# Changing an antibody Fv against a DUF2187 domain protein

The binder covers a patch of strands, loops and helices on a DUF2187 domain-containing protein from Lactobacillaceae, a surface that mixes hydrophobic side chains with polar and charged ones. All structures and binding effects described here are computed, not measured.

Target sequence: MAQISVGDRVKCQKNGNTDYDFYAKVEKIYENSAFVTITHYDLRDDINVAELQYRAVIALKKMKPAKPTAGEAKQLQAVSAAMLAE

Starting Fv: VH: EVQLLQSGAELVRPGALVKLSCKASGFTFTSYKIHWVKQRPEQGLEWFGWINVSDGVKIYDPKFQGKASITADTSSNTAYLQLSSLTSEDTAVYYCAGSDVRRFYMEYWGQGTSVTVSS VL: DVLMTQTPLSLPVSLGDQASISCRSSQSLLGKQGNHFLEWYLQKPGQSPKLLIYKLSNRASGVPDRFSGSGSGTDFTLKISRVEAEDLGVYYCFQTKDMPFTFGGGTKLEIK

Folding the sequences together gives this model.
């Protein structure tokens, strides 16, 4: 099992927080879970991710090191600071 | 009506263990996180952890690691807080509070349980 | 831990006055999407805390529009435009940017 560290990019399995899997950056690690900020998510989770304020706590066993593929990056909603420049 | 009903006051001796309950009604228990908050007069409110009832994931403030144990029983819609190795510093009112699993702020609050640790 | 500092500790007012309560955080509470991880809770005498304001400026269900939250970064304000007797109690700011989540020390709103 790959070791997860702060700063890692991970793919997280869906749970009660979201309806679909998502990609995130690890911000803090706890005993059996991590606090992550969501980087890419399925647009169908747009309301759920907004309610989460773009972060979640996910069990370590439900995540693995990964970044979106080029194809996924085109299909997934990226979290962007540009929409907030107003 | 959404309600979190907490167990009654506890008077216990130092070194003892106590288990407090928080029974939920009026919402789908597995769609919520149950937070725990401690209140001493000098310190105000202190958040110290939660359990996400949808997936069982628990988070503790490091200062409460080993002191507090948070659990939930979905068959009875009840969350529990166990406090161990009690000292006078544990004398406080303990609140449970609920948030939707997709939110981090505490929308619903129980009435609080007073715990008094006395020699 | 994110330190939350509230001022004043006690705020005596007359009914009908405007009240203003300050909360400062030791770290920015601004998210990448421009959102703020800042809530306000009110604990009336003898009662449990209740959610008053979430995500900086959104009033919780049933909260009158005389309550407004504002601020940015590390500096936040709760305003009550016309204080009523039901508004008396202790106000706490609360951050959810970083674990552990932390409350401010509280501001007691009381009658002169």
């Amino acid at each position: 099992m790959a070791q997860i560290s702060v700063g890692d990019r991970v793919k997280c399995q869906k749970n009660g927080n979201t309806d679909y899997d998502f990609y995130a950056k690890v911000e803090k690690i706890y005993e059996n879970s991590a606090f992550v900020t969501i980087t890419h998510y399925d647009l169908r989770d747009d309301i759920n991710v907004a309610e989460l304020q773009y972060r979640a706590v996910i069990a370590l066993k439900k995540m693995k090191p990964a970044k979106p593929t080029a194809g996924e990056a085109k299909q997934l909603q990226a979290v962007s600071a540009a929409m907030l420049a107003e | 009506e959404v309600q979190l009903l907490q167990s009654g006051a506890e008077l216990v001796r130092p070194g003892a263990l106590v288990k407090l309950s928080c029974k939920a009604s009026g919402f789908t228990f597995t769609s919520y996180k149950i937070h725990w908050v401690k209140q001493r007069p000098e310190q105000g409110l202190e958040w110290f952890g939660w359990i996400n009832v949808s997936d069982g994931v628990k988070i503790y403030d490091p200062k409460f690691q080993g002191k507090a144990s948070i659990t939930a029983d979905t068959s009875s819609n009840t969350a529990y807080l166990q406090l161990s190795s009690l000292t006078s510093e544990d004398t406080a009112v303990y609140y449970c509070a609920g948030s939707d699993v997709r939110r981090f702020y505490m929308e619903y609050w129980g009435q609080g349980t007073s715990v008094t640790v006395s020699s | 831990d994110v330190l939350m500092t509230q001022t004043p500790l006690s705020l005596p007012v007359s009914l009908g006055d405007q009240a203003s309560i300050s909360c400062r955080s030791s770290q920015s509470l601004l998210g990448k999407q421009g959102n703020h991880f800042l809530e306000w809770y009110l604990q009336k005498p003898g009662q449990s805390p209740k959610l008053l304001i979430y995500k900086l400026s959104n009033r919780a269900s049933g909260v009158p529009d005389r309550f407004s939250g504002s601020g940015s970064g590390t500096d936040f304000t709760l305003k009550i435009s016309r204080v009523e007797a039901e508004d008396l109690g202790v106000y706490y700011c609360f951050q959810t940017k970083d674990m552990p989540f932390t409350f401010g020390g509280g501001t007691k709103l009381e009658i002169k």

Numbering is sequential along each chain. Binder residues are marked heavy or light, and unmarked residues belong to the target. Each variant is built on and compared with the template, the best design so far.

## Heavy S54R + R102N + R103Q

Heavy Ser54 grazes Gly16. In CDR-H3, heavy Arg102 packs against Asn17, Asn48 and Leu52, hydrogen-bonding to the latter two, while heavy Arg103 forms a salt bridge with Glu51. The variant gives a predicted loss of affinity, with no reliable pose. Removing both arginines may cost the loop its hold.

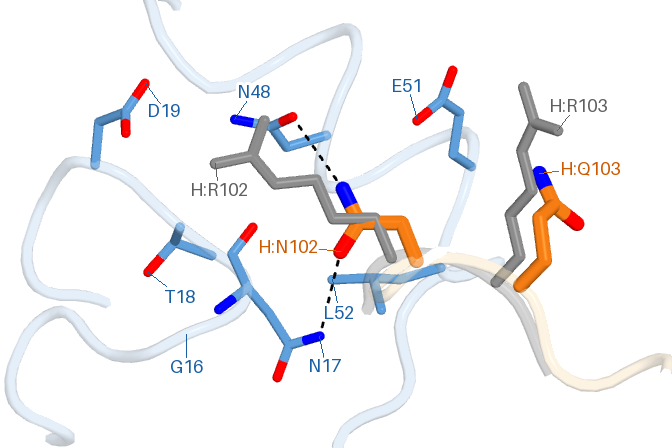
Heavy R102N + R103Q near Asn48, Glu51 and Leu52, with old side chains gray, new ones orange and target residues blue. These views use one predicted model apiece and draw its polar contacts as dashes; the description keeps to bonds found in a majority of the models.

## Heavy R102Y + light D98Y

Heavy Arg102 lies against Asn17 and Asn48, and light Asp98 pairs with Lys28. Should both become tyrosine, recognition is expected to deteriorate sharply. The complex cannot be modelled with confidence; a lost salt bridge or an ill-fitting ring could be responsible.

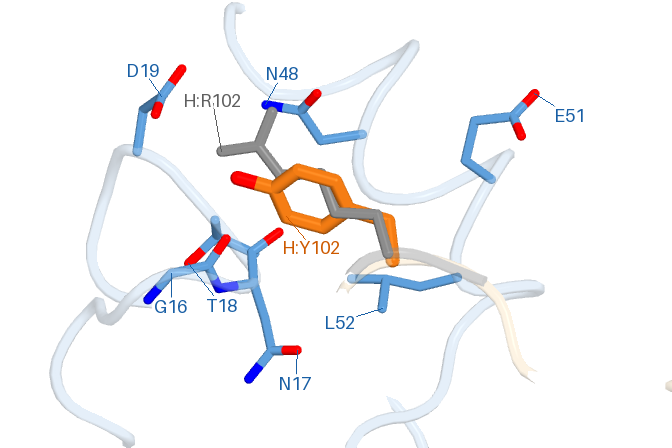
Heavy R102Y, overlaid on the template's pose, near Asn17, Asn48 and Leu52.

## Heavy R102H + light K55F

Heavy Arg102 changes again, along with light Lys55, which rests on Gln53. Affinity is estimated to be close to the template's, so the template stays. Heavy His102 hydrogen-bonds to Glu51 and the Asn17 backbone, and light Phe55 still meets Gln53. The heavy Arg103 salt bridge and heavy Asp55's bond to Asn15 disappear, perhaps offsetting the new contacts.

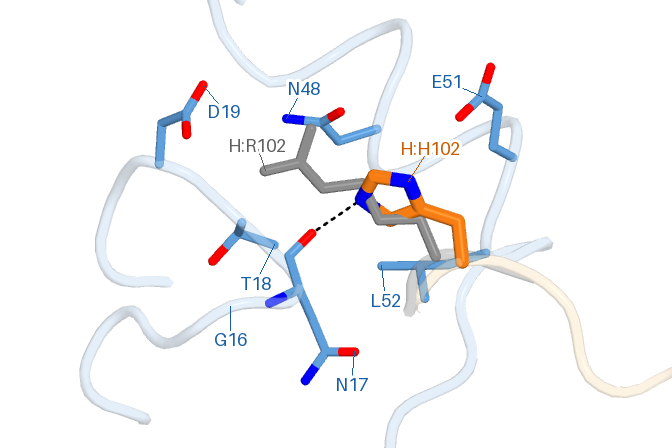
Heavy R102H near Asn17, Asn48 and Glu51.

## Heavy N52I + F104M

Heavy Asn52 brushes Asn17, and heavy Phe104 packs on Leu52 and Arg55. The model predicts impaired binding and leaves the pose uncertain. Methionine lacks the ring's flat face, and isoleucine cannot hydrogen-bond through its side chain; either may matter.

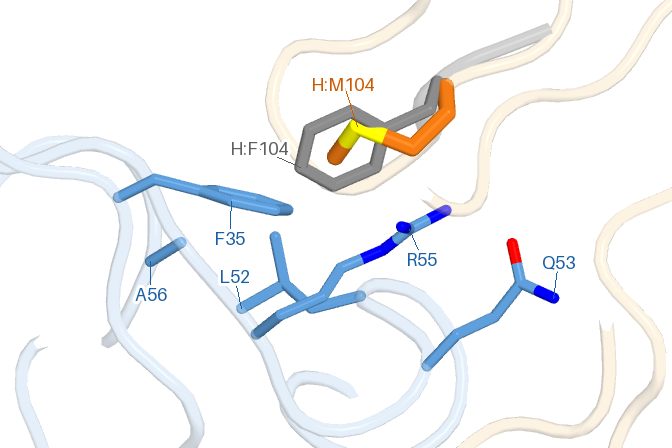
Heavy F104M, overlaid on the template's pose, near Leu52 and Arg55.

## Heavy V101L + R102L + F104I

Heavy Val101 lightly touches Gly16, Asn17 and Leu52, which heavy Arg102 and Phe104 also contact. This variant brings a large predicted loss of affinity and no dependable pose. Aliphatic side chains probably replace neither the arginine's polar group nor the ring.

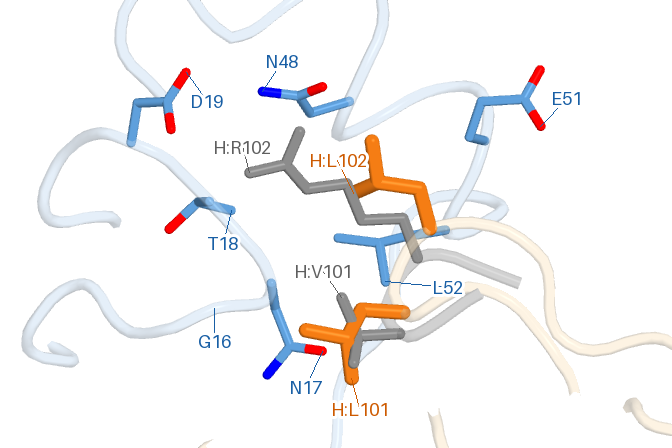
Heavy V101L + R102L, overlaid on the template's pose, near Gly16, Asn17 and Leu52.

## Heavy F104I + light N35S

Heavy Phe104 covers Leu52 and Arg55, whereas light Asn35 only skims Gln53. Should these changes be made, recognition is predicted to deteriorate greatly. The pose is unresolved. Since light Asn35 touches so little, the missing ring is the likelier cause.

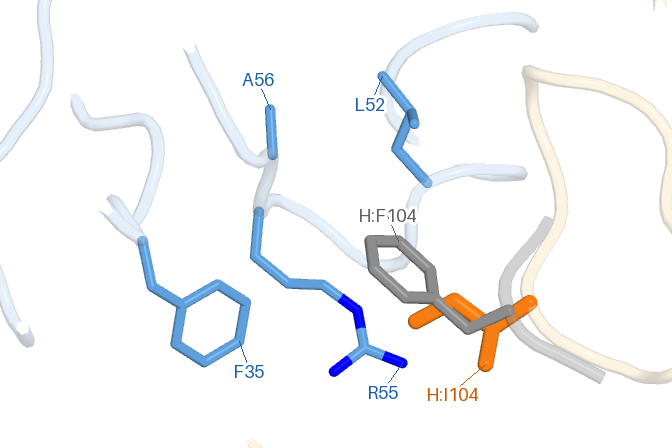
Heavy F104I, overlaid on the template's pose, near Leu52 and Arg55.

## Heavy F104Y + light K32L

The change at heavy Phe104 is now paired with one at light Lys32, which grazes Leu84. Estimated affinity is near that of the template, which is retained. Heavy Tyr104 packs on Arg55 and hydrogen-bonds to its backbone but loses the packing on Leu52. Light Leu32 reaches Tyr54 and Met83. Keeping an aromatic ring seems to preserve the fit.

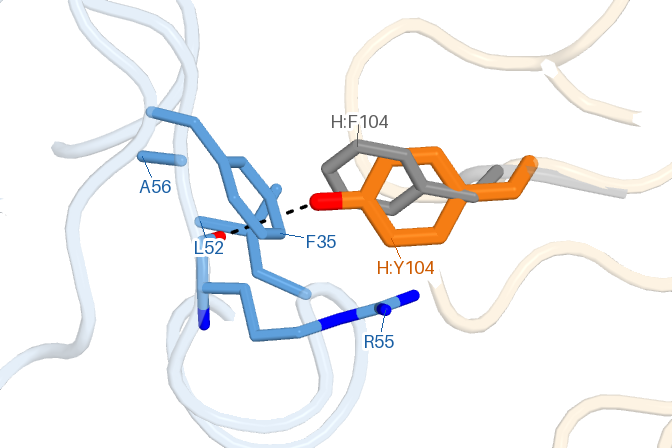
Heavy F104Y near Leu52 and Arg55.

## Light Q33G + M99F

Light Gln33 lies on Tyr54, Val79 and Leu84. Light Met99 packs on Tyr30 and makes a backbone hydrogen bond to Lys28. The model predicts improved binding, and this variant becomes the template.

Light Phe99 spans Tyr30, Phe35 and Val57, a hydrophobic patch suited to a ring. Light Gly33 bonds through its backbone to Glu86, and light Lys32 gains contacts with Thr37, Tyr54 and the Leu84 backbone. Both broader packing and a more flexible CDR-L1 may contribute.

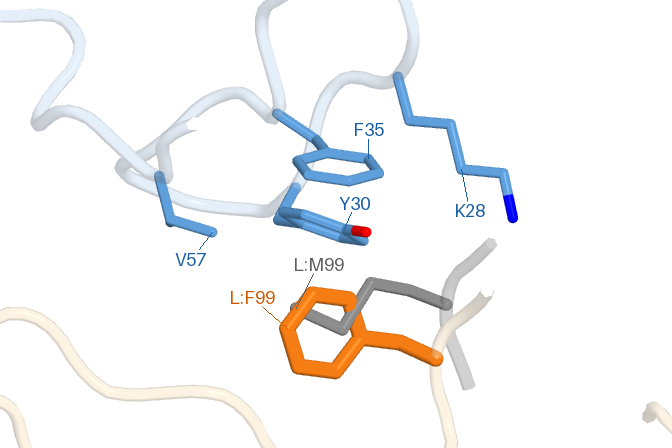
Light M99F near Tyr30, Phe35 and Val57.

## Heavy V101T + light K32Y

Heavy Val101 remains marginal, while light Lys32 now packs on Thr37, Tyr54, Met83 and Leu84. Predicted affinity is at parity, and the template stands. Heavy Thr101 touches as little as valine did. Light Tyr32 keeps most of the packing but drops lysine's hydrogen bonds to the Met83 and Leu84 backbone, suggesting that they are dispensable.

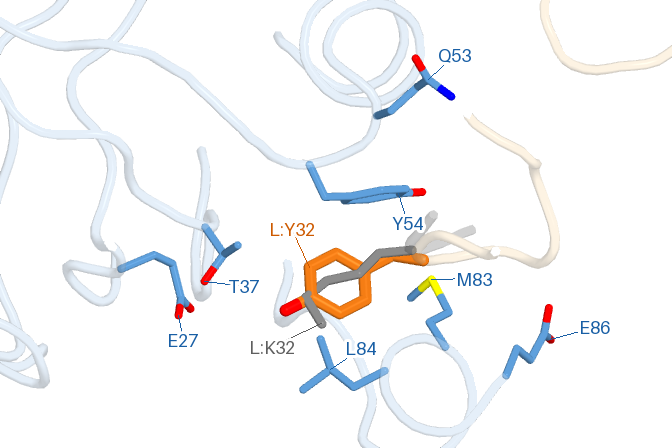
Light K32Y near Thr37, Tyr54 and Leu84.

## Heavy R102A + light K32R

Heavy Arg102 hydrogen-bonds to Asn48, and light Lys32 sits against Met83 and Leu84. With these replacements, recognition is expected to deteriorate severely. No convincing pose emerges. The light change conserves charge, so suspicion falls on alanine, which is too short and nonpolar to replace arginine's contacts.

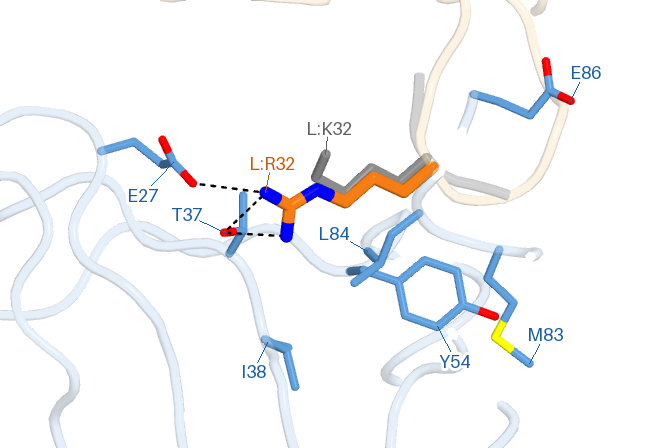
Light K32R near Tyr54, Met83 and Leu84.

## Heavy I59T + light G31S

Heavy Ile59 packs on Tyr30 and Val57, and light Gly31 just reaches Glu86. Affinity is estimated to be far below the template's, and the placement is unreliable. A smaller, polar threonine plausibly covers the hydrophobic patch less well, although the serine may share the blame.

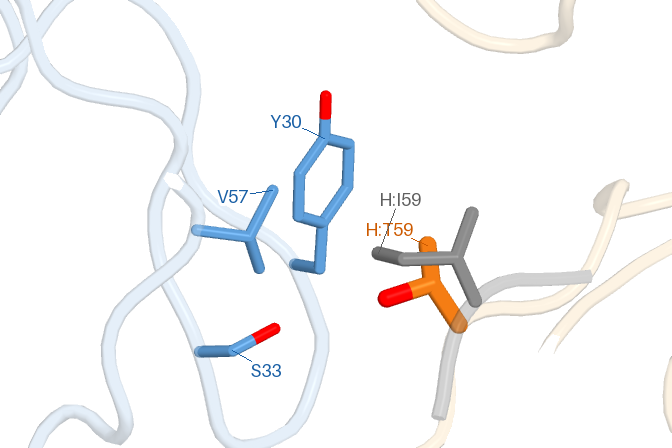
Heavy I59T near Tyr30, Ser33 and Val57.

## Light G31A + F37R

Light Gly31 borders Glu86, and light Phe37 rests on Gln53 and Arg55. The model predicts heavily impaired binding, without settling on a pose. Light Arg37 may be repelled by Arg55, but no modelled contacts confirm this.

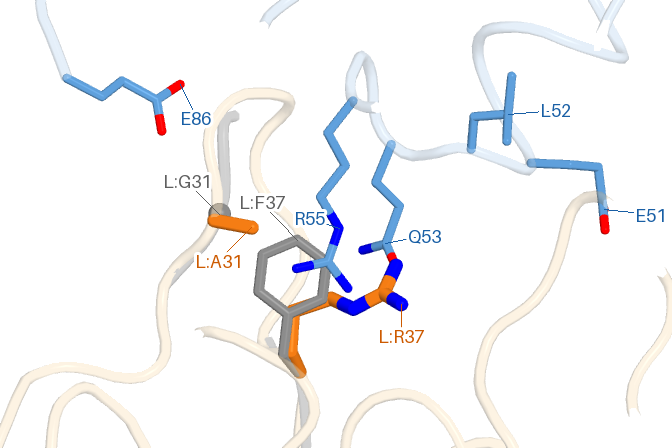
Light G31A + F37R, overlaid on the template's pose, near Gln53, Arg55 and Glu86.

## Heavy F104W + light K32I + N35D

Heavy Phe104 contacts Leu52 and Arg55, light Lys32 lies against Tyr54, Met83 and Leu84, and light Asn35 grazes Gln53. The variant yields a large predicted gain in affinity and becomes the template.

Heavy Trp104 extends the packing to Ala56 and Val57 and hydrogen-bonds to the Leu52 backbone, as suits a broad ring with an NH donor. Light Ile32 offers a hydrophobic side chain to Tyr54, Met83 and Leu84, while light Asp35 remains peripheral. Tryptophan is a plausible main contributor, though its effect is not isolated.

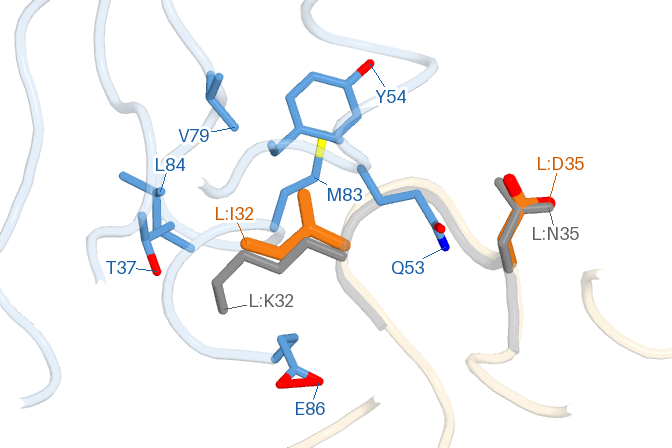
Light K32I + N35D near Gln53, Tyr54, Met83 and Leu84.

## Heavy V57I + light G31D + I32M

Heavy Val57 packs on Ala59, light Gly31 grazes Glu86, and light Ile32 meets Tyr54, Met83 and Leu84. Should all three change, recognition is predicted to continue essentially unaltered, so the template is kept. Heavy Ile57 adds Ser33 and Ile58, light Asp31 hydrogen-bonds to Gln53, and light Met32 keeps isoleucine's partners. The contacts do not explain why these additions bring no gain.

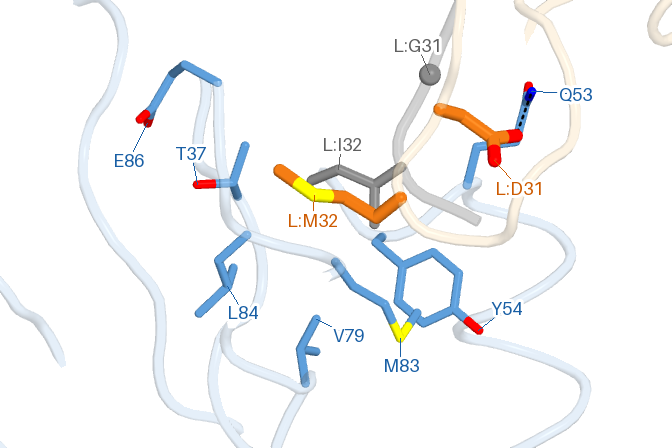
Light G31D + I32M near Gln53, Tyr54 and Met83.

## Heavy D55T + R102L + light G33T + F99W

Heavy Asp55 and Arg102 hydrogen-bond to Asn15 and Asn48, respectively. Light Gly33 skims Tyr54 and Met83, and light Phe99 packs on Phe35 and Val57. Estimated affinity is much lower than the template's, with no trustworthy pose. Lost hydrogen bonds or crowding by the larger light residues could each account for it.

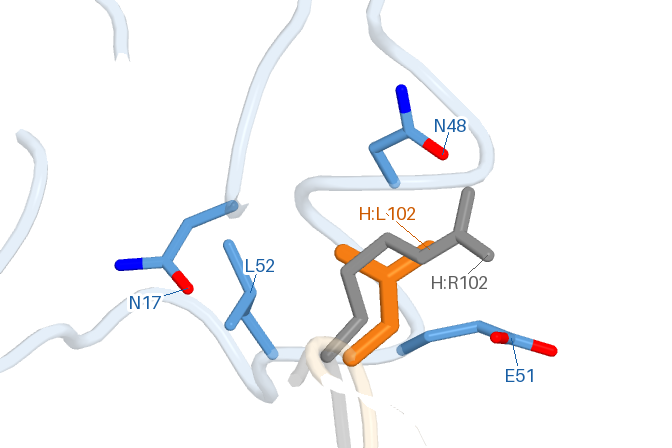
Heavy R102L, overlaid on the template's pose, near Asn17, Asn48 and Leu52.

## Heavy N52D + R102H + light G31R + F37V

Heavy Asn52 now hydrogen-bonds to Asn17, and heavy Arg102 to Asn48 and Leu52. Light Gly31 brushes Glu86, and light Phe37 covers Gln53 and Arg55. The model predicts improved binding, making this variant the template.

Heavy Asp52 keeps the Asn17 bond, and heavy His102 bonds to Asn48 and the Asn17 backbone. Light Val37 packs only on Gln53, while light Arg31 packs on Gln53 and Arg55 and bonds to the backbone of Gln53 and Tyr54. Light Asp35 gains a bond to Gln53. Together these bonds may outweigh the like charges of light Arg31 and Arg55, and the loss of light Lys97's backbone bond to Arg55.

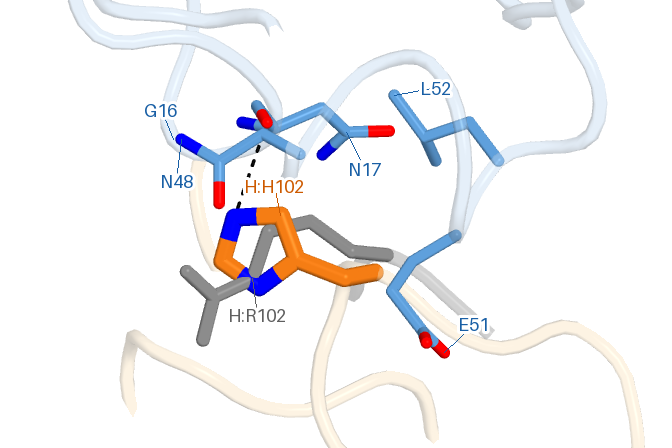
Heavy R102H near Asn17, Asn48 and Leu52.

## What the target wants

This last template is the best overall, with a confidently modelled interface and predicted binding far better than the starting Fv's. It carries heavy N52D + R102H + F104W and light G31R + K32I + Q33G + N35D + F37V + M99F.

Final Fv: VH: EVQLLQSGAELVRPGALVKLSCKASGFTFTSYKIHWVKQRPEQGLEWFGWIDVSDGVKIYDPKFQGKASITADTSSNTAYLQLSSLTSEDTAVYYCAGSDVHRWYMEYWGQGTSVTVSS VL: DVLMTQTPLSLPVSLGDQASISCRSSQSLLRIGGDHVLEWYLQKPGQSPKLLIYKLSNRASGVPDRFSGSGSGTDFTLKISRVEAEDLGVYYCFQTKDFPFTFGGGTKLEIK

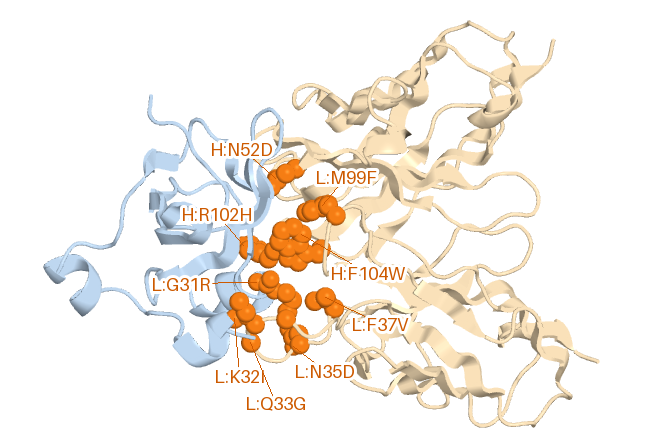
The final complex, with the target pale blue, the binder pale orange and side chains that differ from the start as orange spheres.

The predictions favor an aromatic ring at heavy 104, especially tryptophan, over Leu52 and Arg55 through Val57. Heavy Trp50, heavy Ile59 and light Phe99 complete the hydrophobic cover around Val57. Heavy 102 suits arginine or histidine, which both pack and hydrogen-bond near Asn17 and Asn48. Light 32 tolerates several side chains that pack against Tyr54 and its neighbors.

Around this core, the favored design hydrogen-bonds to Asn15 and Asn17 through heavy Asp55 and Asp52, to Gln53 through light Arg31 and Asp35, and to Arg55 through light Thr96. It keeps the salt bridges from heavy Arg103 to Glu51 and from light Asp98 to Lys28.

The predictions disfavor variants with a nonaromatic residue at heavy 104; alanine, leucine, asparagine or tyrosine at heavy 102; threonine at heavy 59; or arginine at light 37. Every variant combines changes, so the recurring patterns at heavy 102 and 104 are the firmest guides.